Researcher: An arginine on a target loop meets several binder side chains at once. The target is a dienelactone hydrolase family protein from Actinomycetes, with this sequence: MATVTTRTVQYHADGLTMAGHLALPAGDDRRPAVLLGPEGPGLSDVERRRAEALAELGYVTLAFDLHGGQYLADPEAMLARCMPLLDDPIRMRDIGYAALDVLRAEPRTDPGRIAAIGYGTGGAIALELGRAGVDLRAIATSMD

The starting minibinder is: IEFNLKWKNEKEKEEEKEKFKKEFKEAYDSEDEEGFGDYLDEEDYEWILEAIEEFINANTLEEINVTIIIFPKK

Predicted complex (target, then binder):
Amino acid sequence: MATVTTRTVQYHADGLTMAGHLALPAGDDRRPAVLLGPEGPGLSDVERRRAEALAELGYVTLAFDLHGGQYLADPEAMLARCMPLLDDPIRMRDIGYAALDVLRAEPRTDPGRIAAIGYGTGGAIALELGRAGVDLRAIATSMD
Amino acid sequence: IEFNLKWKNEKEKEEEKEKFKKEFKEAYDSEDEEGFGDYLDEEDYEWILEAIEEFINANTLEEINVTIIIFPKK
């Protein structure tokens, strides 16, 4: 019987205290891992369920946070936060690096088998990690 | 590599996912510049494909354009 465990992980990035969602697969062995980037409004239950689904398949998954524990449902607030990020590779890398460090610190993560996946702003951050040359095996993004 | 998947219902979604899987395998096996078989061994191919398929599967919209970048093992 496979039992996924989840927890909120706090970490600092871009001057904020981020609250990511870590989903661990059943067992106690090292597994491939996924860094999951949210859409522009930020981390929601949709992203949390996506991370849990990946963990059910056997992957350590961290759905990272963009907005210091907030979900920005107001389109104006979301754009005011995200537009400057998308123009600032350094800030995007800072957000991505911090999240990746959390995932790498997890003992269940196989550090040689990490992929980054994301939609929208989270996808842009994943791509920026690729441009920075971090050790990822794959990036998959959708920028619609 | 870019893939476009579009569906009107769950049956078409499954058909598009199978098409993606076939196209991804073709890119893996390809001998031209777009091929990435030298980057991933069979084990890495399998877990990466499964993770991307779940990313596509979790999409709630009726269309997804997926950009995939594969890196060699360090």
């Amino acid at each position: 019987m496979a039992t996924v465990t989840t927890r909120t992980v706090q970490y600092h990035a871009d001057g904020l205290t981020m609250a990511g969602h870590l989903a661990l697969p059943a067992g106690d062995d090292r597994r491939p891992a996924v860094l999951l980037g949210p859409e522009g409004p930020g981390l929601s239950d949709v992203e949390r369920r996506r991370a849990e689904a990946l963990a059910e398949l056997g992957y350590v998954t961290l759905a990272f946070d963009l907005h210091g524990g907030q979900y920005l449902a107001d389109p104006e607030a979301m754009l005011a936060r995200c537009m400057p990020l998308l123009d600032d590779p350094i800030r995007m890398r800072d957000i991505g690096y911090a999240a990746l460090d959390v995932l790498r610190a997890e003992p269940r993560t196989d550090p040689g088998r990490i992929a980054a996946i994301g939609y929208g702003t989270g996808g842009a951050i994943a791509l920026e990690l690729g441009r920075a040359g971090v050790d990822l095996r794959a990036i998959a993004t959708s920028m619609d | 590599i870019e893939f476009n998947l579009k569906w009107k219902n769950e049956k078409e979604k499954e058909e598009e996912k199978e098409k993606f899987k076939k196209e991804f395998k073709e890119a893996y096996d390809s001998e031209d510049e777009e091929g990435f078989g030298d980057y991933l061994d069979e084990e890495d191919y399998e877990w990466i494909l499964e993770a991307i398929e779940e990313f596509i599967n979790a999409n709630t919209l009726e269309e997804i354009n997926v950009t995939i970048i594969i890196f060699p093992k360090k």

How do they fit together?

Modeller: The binder's second helix lies across a largely nonpolar surface, and its second strand pairs with a target strand next to that arginine, Arg137. All structures and outcomes here are model predictions, plausible but untested by experiment.

Researcher: The first step is F55R+V66F. Binder Phe55 covers the target's Ile117 to Tyr119 and Ala140 to Ser142, while Val66 grazes that second stretch.

Modeller: The pair is predicted to bind worse. Arg55 keeps target Ile117 and Tyr119 but brings positive charge near target Arg50, and Phe66 makes little contact. Repulsion and lost packing probably contribute.

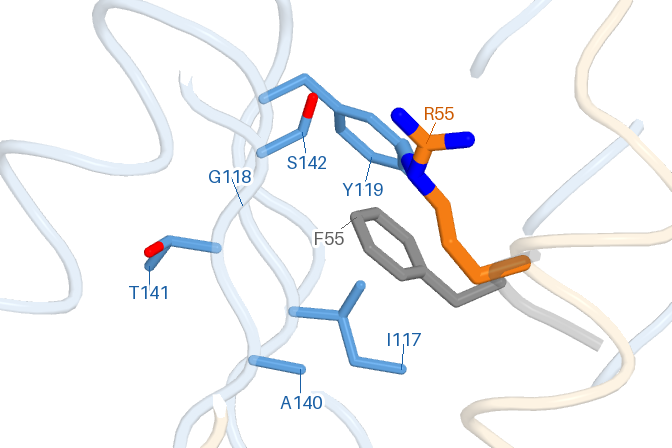
F55R by target Ile117 to Tyr119 and Ala140 to Ser142, with the old side chain gray, the new one orange and target residues blue. Each close-up shows one of several predicted models, with close polar atoms joined by dashes; the text follows the consensus of the predictions, so the two can differ.

Researcher: What about Y39H+D44L? Binder Tyr39 has a backbone hydrogen bond with target Arg137, and Asp44 forms a salt bridge with it.

Modeller: Binding is predicted to be weaker. His39 retains the hydrogen bond, but Leu44 can only rest against the arginine, so the missing charge pair is a likely cause.

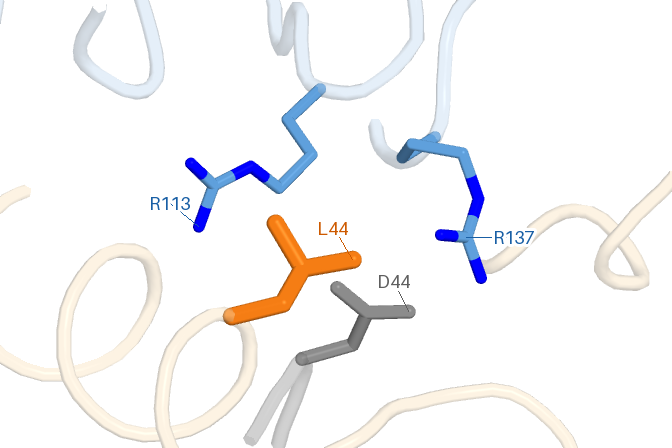
D44L with target Arg113 and Arg137.

Researcher: And A58S, where the binder's alanine lies against target Arg50?

Modeller: It is predicted to bind about as well. Ser58 hydrogen-bonds to Arg50, perhaps only replacing bonds to water. The starting design stays.

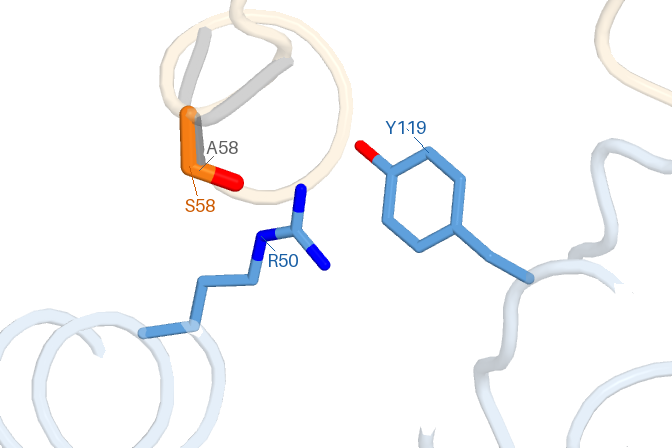
A58S with target Arg50 and Tyr119.

Researcher: Next is N65H+K74N. Binder Asn65 hydrogen-bonds to target Ser142 and Asp144, and Lys74 touches target Asp135.

Modeller: The computed effect is neutral. His65 keeps the backbone bond with Ser142 but loses Asp144, and Asn74 hardly reaches Asp135. Those side-chain contacts seem dispensable.

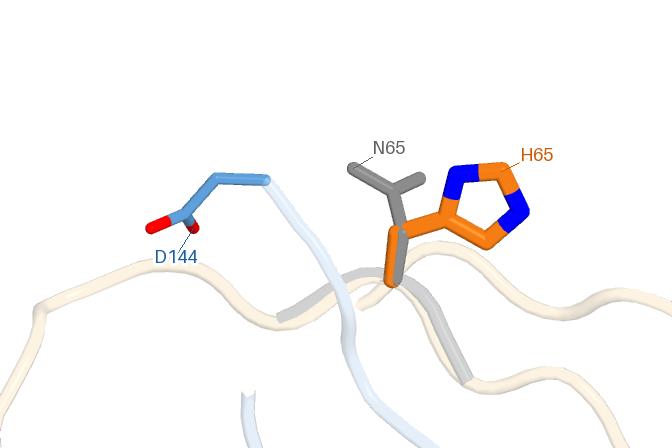
N65H with target Asp144.

Researcher: D44L+T67L changes the salt bridge to target Arg137 and a binder threonine whose backbone pairs with target Thr141.

Modeller: That is expected to be a much weaker binder, with no reliable placement on the target. Leucine could still make backbone bonds, but it is bulkier and favors strands less than threonine, which may compound the lost charge.

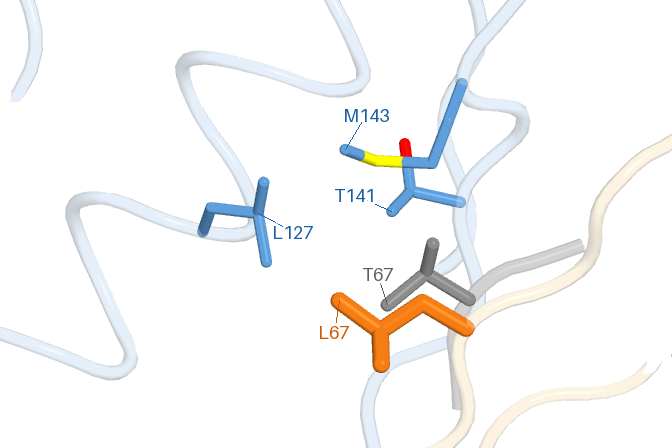
T67L with target Leu127, Thr141 and Met143.

Researcher: How does W47M+E50F fare? Binder Trp47 touches target Pro32, Tyr59, Arg113 to Ala115 and Arg137. Binder Glu50 touches target Leu57 and hydrogen-bonds to Tyr59.

Modeller: It is computed to be unfavorable. Met47 reaches target Val34, Tyr59 and Ala115, while Phe50 meets target Ala53, Leu54 and Leu57. This new packing apparently cannot replace the broad ring and the glutamate's hydrogen bond.

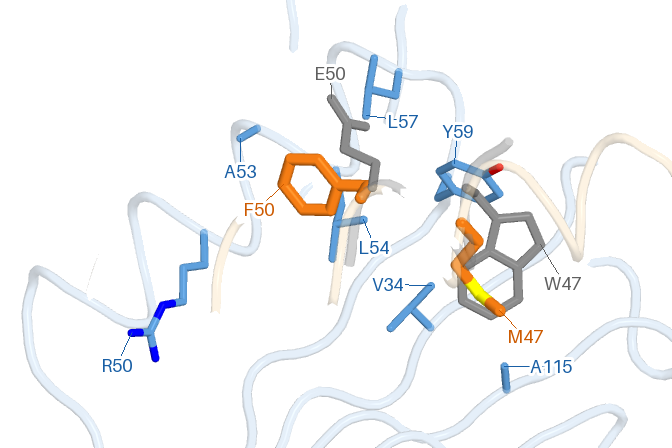
W47M+E50F, with the old binder laid onto the new pose, by target Val34, Arg50, Leu57, Tyr59 and Ala115.

Researcher: D44K+F55E alters the binder's partner for target Arg137 and its ring over target Ile117 and Tyr119.

Modeller: The model predicts far worse binding and finds no dependable pose. Lysine would face a like charge, and glutamate would put charge on a largely nonpolar patch. Either could be responsible.

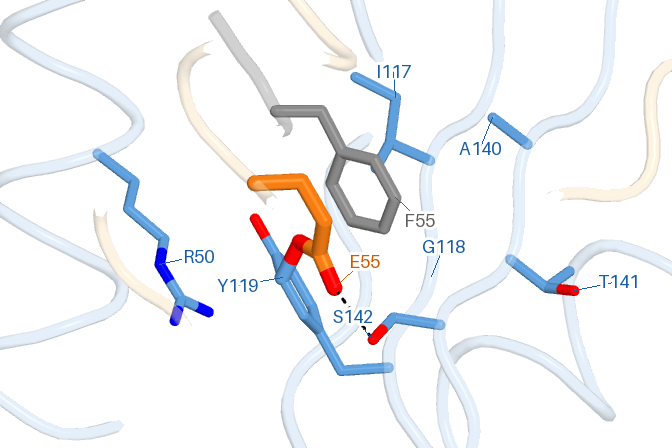
F55E with target Arg50, Ile117 to Tyr119 and Ala140 to Ser142.

Researcher: What of I64L, where the binder's isoleucine rests on target Ser142?

Modeller: Predicted binding is essentially unchanged, so it is not kept. Leu64 makes the same contact, suggesting that branching matters little here.

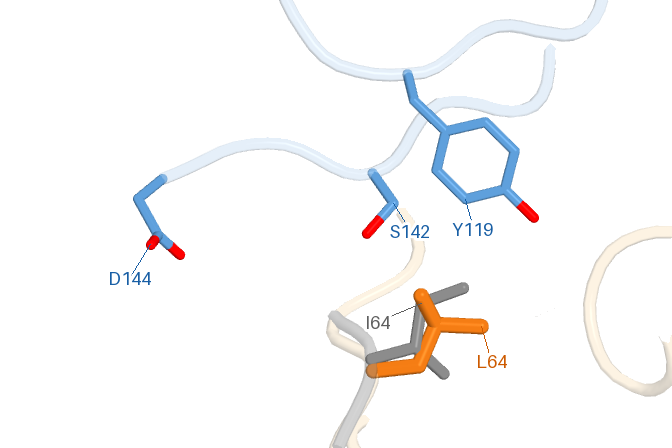
I64L with target Tyr119, Ser142 and Asp144.

Researcher: Then comes W47V+I48V. Binder Trp47 spans the patch around target Pro32 and Ala115, and Ile48 touches target Arg137 and Ala138.

Modeller: This is predicted to bind far more weakly, without a trustworthy pose. Both side chains shrink, probably leaving the surface uncovered, and valine also suits helices poorly.

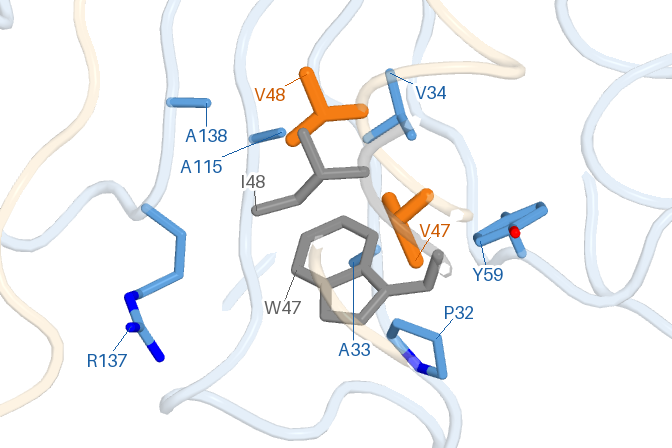
W47V+I48V with target Pro32 to Val34, Tyr59, Ala115, Arg137 and Ala138.

Researcher: F55N+V66R returns to the binder's ring over target Ile117 and its valine skimming target Ala140 and Thr141.

Modeller: It is computed to be strongly unfavorable, and the placement is uncertain. As with arginine and glutamate at position 55, a polar group probably makes a poor substitute for the ring, though Arg66 may contribute.

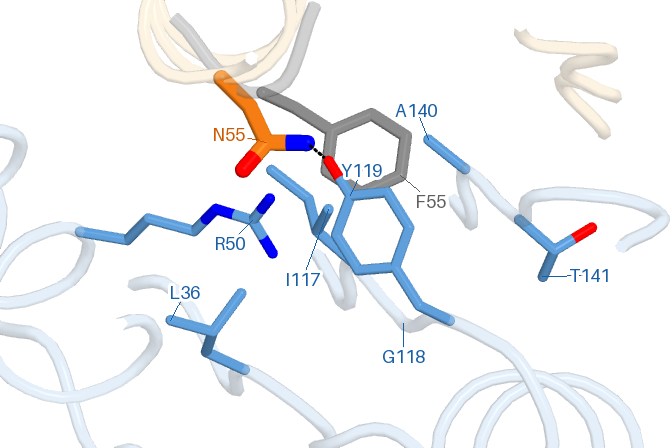
F55N with target Leu36, Arg50, Ile117 to Tyr119, Ala140 and Thr141.

Researcher: And L61S+N65E? Binder Leu61 has no steady target contact, and Asn65 bonds to target Ser142 and Asp144.

Modeller: This pair is predicted to bind more tightly and becomes the best design so far. Glu65 pairs backbone to backbone with target Met143, and Ser61 brushes target Asp144. Binder Asn59 and Val66 now engage target Ser142, although Ile48, Ile52 and Phe55 lose some packing. Longer strand pairing may explain the gain, but neither mutation is isolated.

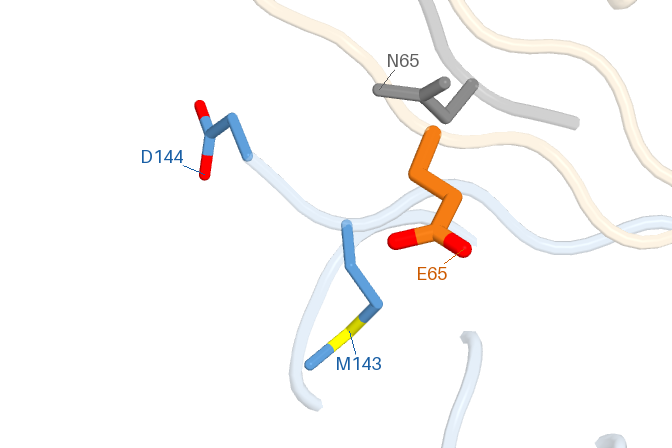
N65E with target Met143 and Asp144.

Researcher: On that design, D44E+K73Y changes the binder's salt bridge to target Arg137 and a lysine lying against the same arginine.

Modeller: It is expected to be a weaker binder. Glu44 bridges both target Arg113 and Arg137, yet Tyr73 makes no lasting contact, and binder Glu50 and Glu54 leave target Leu57. Those losses may outweigh the added charge pairing.

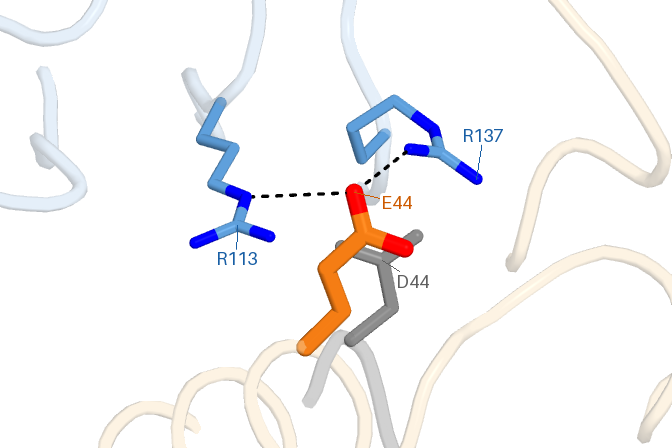
D44E with target Arg113 and Arg137.

Researcher: What about W47F+F55L, at the binder's rings over target Pro32 and Ala115, and over Ile117 and Tyr119?

Modeller: The prediction is for worse binding. Phe47 gains target Ala33 and Val34 but loses Arg137, while Leu55 loses target Ile117. Size and shape appear to matter along with nonpolar character.

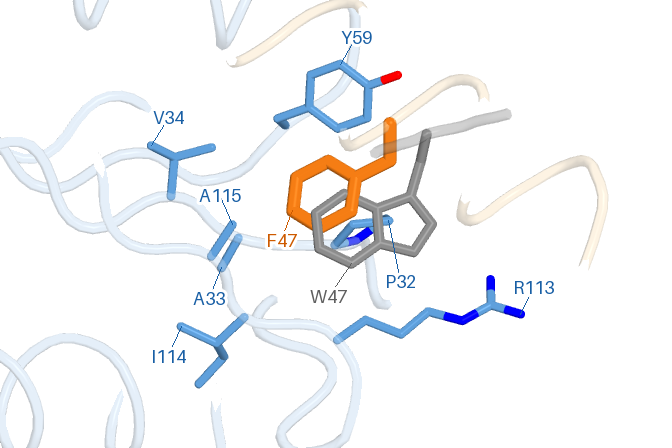
W47F with target Pro32 to Val34, Tyr59 and Arg113 to Ala115.

Researcher: L40A trims a binder loop residue that just grazes target Arg137.

Modeller: It is predicted to bind much the same and is left behind. Ala40 has no steady contact, while binder Ile48 and Phe71 gain contacts with Arg137. The leucine seems to add little.

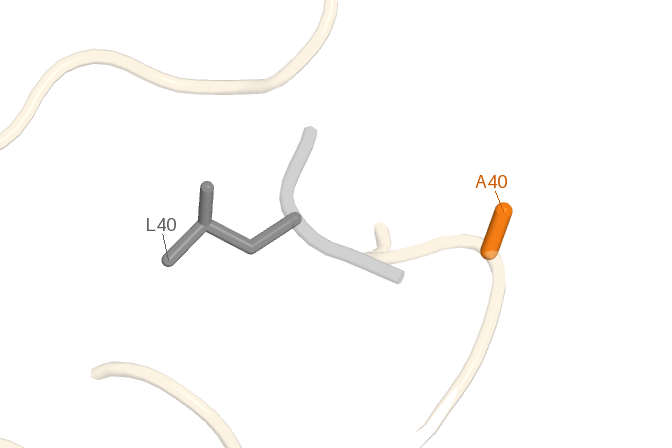
L40A, with the old binder laid onto the new pose and no target residue close enough to draw.

Researcher: Y39F+D41T lies in the same loop. Binder Tyr39 now only brushes target Arg137, and Asp41 has no regular partner on the target.

Modeller: The pair is computed to be favorable, giving a new best design so far. Phe39 still only brushes the arginine and Thr41 stays clear, so the contacts do not explain it.

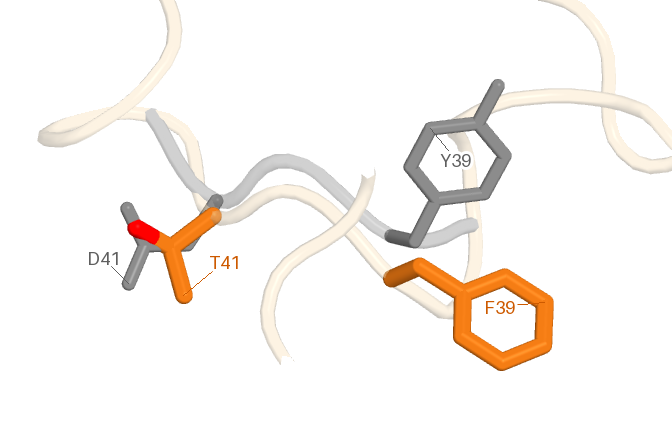
Y39F+D41T, with no target residue close enough to draw.

Researcher: From there, F39A+I52D changes the binder's light contacts with target Arg137 and Ala138, respectively.

Modeller: It is predicted to bind far worse, with no convincing pose. Aspartate would sit near nonpolar target residues, where shedding water is costly, and losing the ring at 39 could also matter.

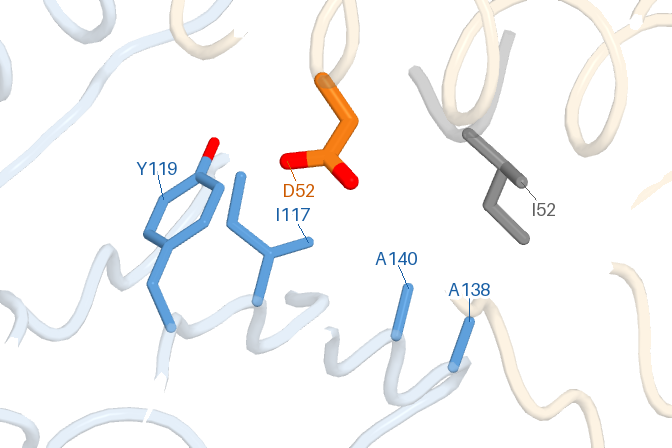
I52D, laid onto the earlier design's pose, with target Ile117, Tyr119, Ala138 and Ala140.

Researcher: And I52F+T67Y? Binder Ile52 skims target Ala138, and Thr67 pairs with the backbone of target Thr141.

Modeller: Expect a much weaker binder. Phe52 reaches target Ala115, Ile117 and Ala138 to Ala140, and Tyr67 keeps the backbone pairing. The contacts do not account for the drop, though the bulky rings might strain the fit.

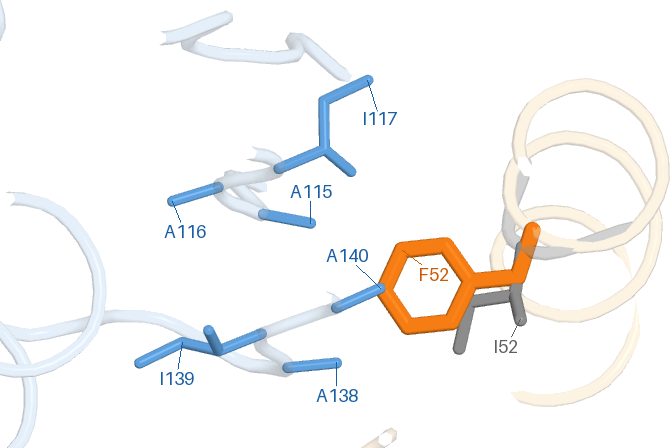
I52F with target Ala115 to Ile117 and Ala138 to Ala140.

Researcher: What does A58S do in this background? Binder Ala58 now touches target Arg50 and has a backbone hydrogen bond with it.

Modeller: Here it is predicted to bind better, and it is kept. Ser58 hydrogen-bonds to target Tyr119, and binder Ser61 gains a bond to target Asp144. The same mutation was neutral earlier, so the intervening changes probably give the hydroxyl a more useful position.

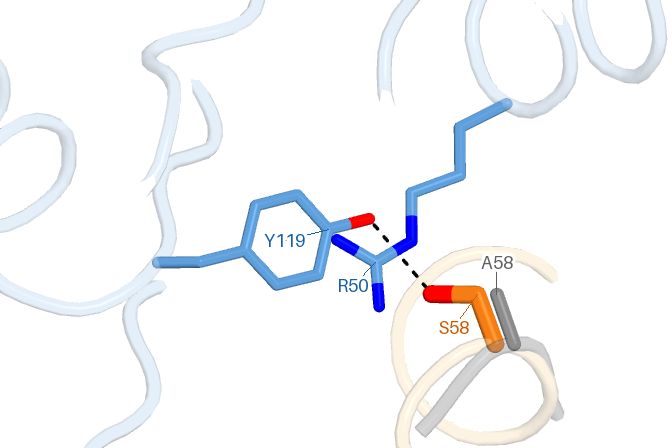
A58S with target Arg50 and Tyr119.

Researcher: Which design is best overall?

Modeller: The one carrying Y39F+D41T+A58S+L61S+N65E, which has a confidently modelled interface and is predicted to bind far better than the start: IEFNLKWKNEKEKEEEKEKFKKEFKEAYDSEDEEGFGDFLTEEDYEWILEAIEEFINSNTSEEIEVTIIIFPKK

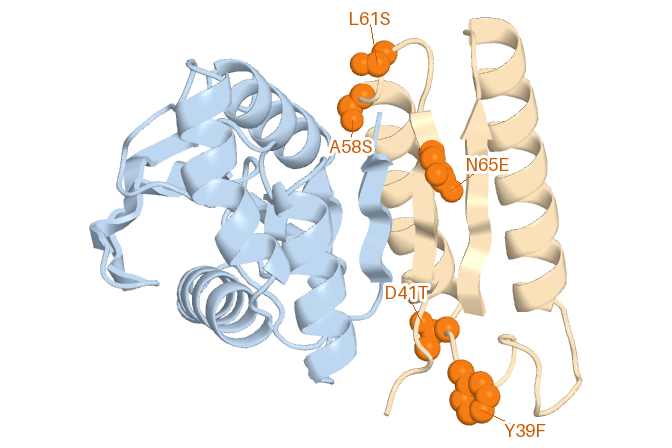
The final complex, with the target pale blue, the binder pale orange and side chains that differ from the start as orange spheres.

Researcher: So what does this target want from a binder?

Modeller: The predictions favor large aromatic side chains on the binder's helix: Trp47 over target Pro32, Tyr59 and Ala115, and Phe55 over target Ile117, Tyr119 and Ala140. Acidic Glu43 and Asp44 meet target Arg113 and Arg137, and Glu50 bonds to target Tyr59. Binder positions 65, 67, 69 and 71 pair through their backbones with target Met143, Thr141, Ile139 and Arg137. Small polar groups at binder positions 58, 59 and 61 suit target Tyr119, Ser142 and Asp144.

They disfavor shrinking Trp47 or Phe55, putting polar groups at 55, removing the negative charge at 44, placing charge or extra bulk at 52, and enlarging Thr67. Those warnings all come from paired mutations, so each position's share is uncertain.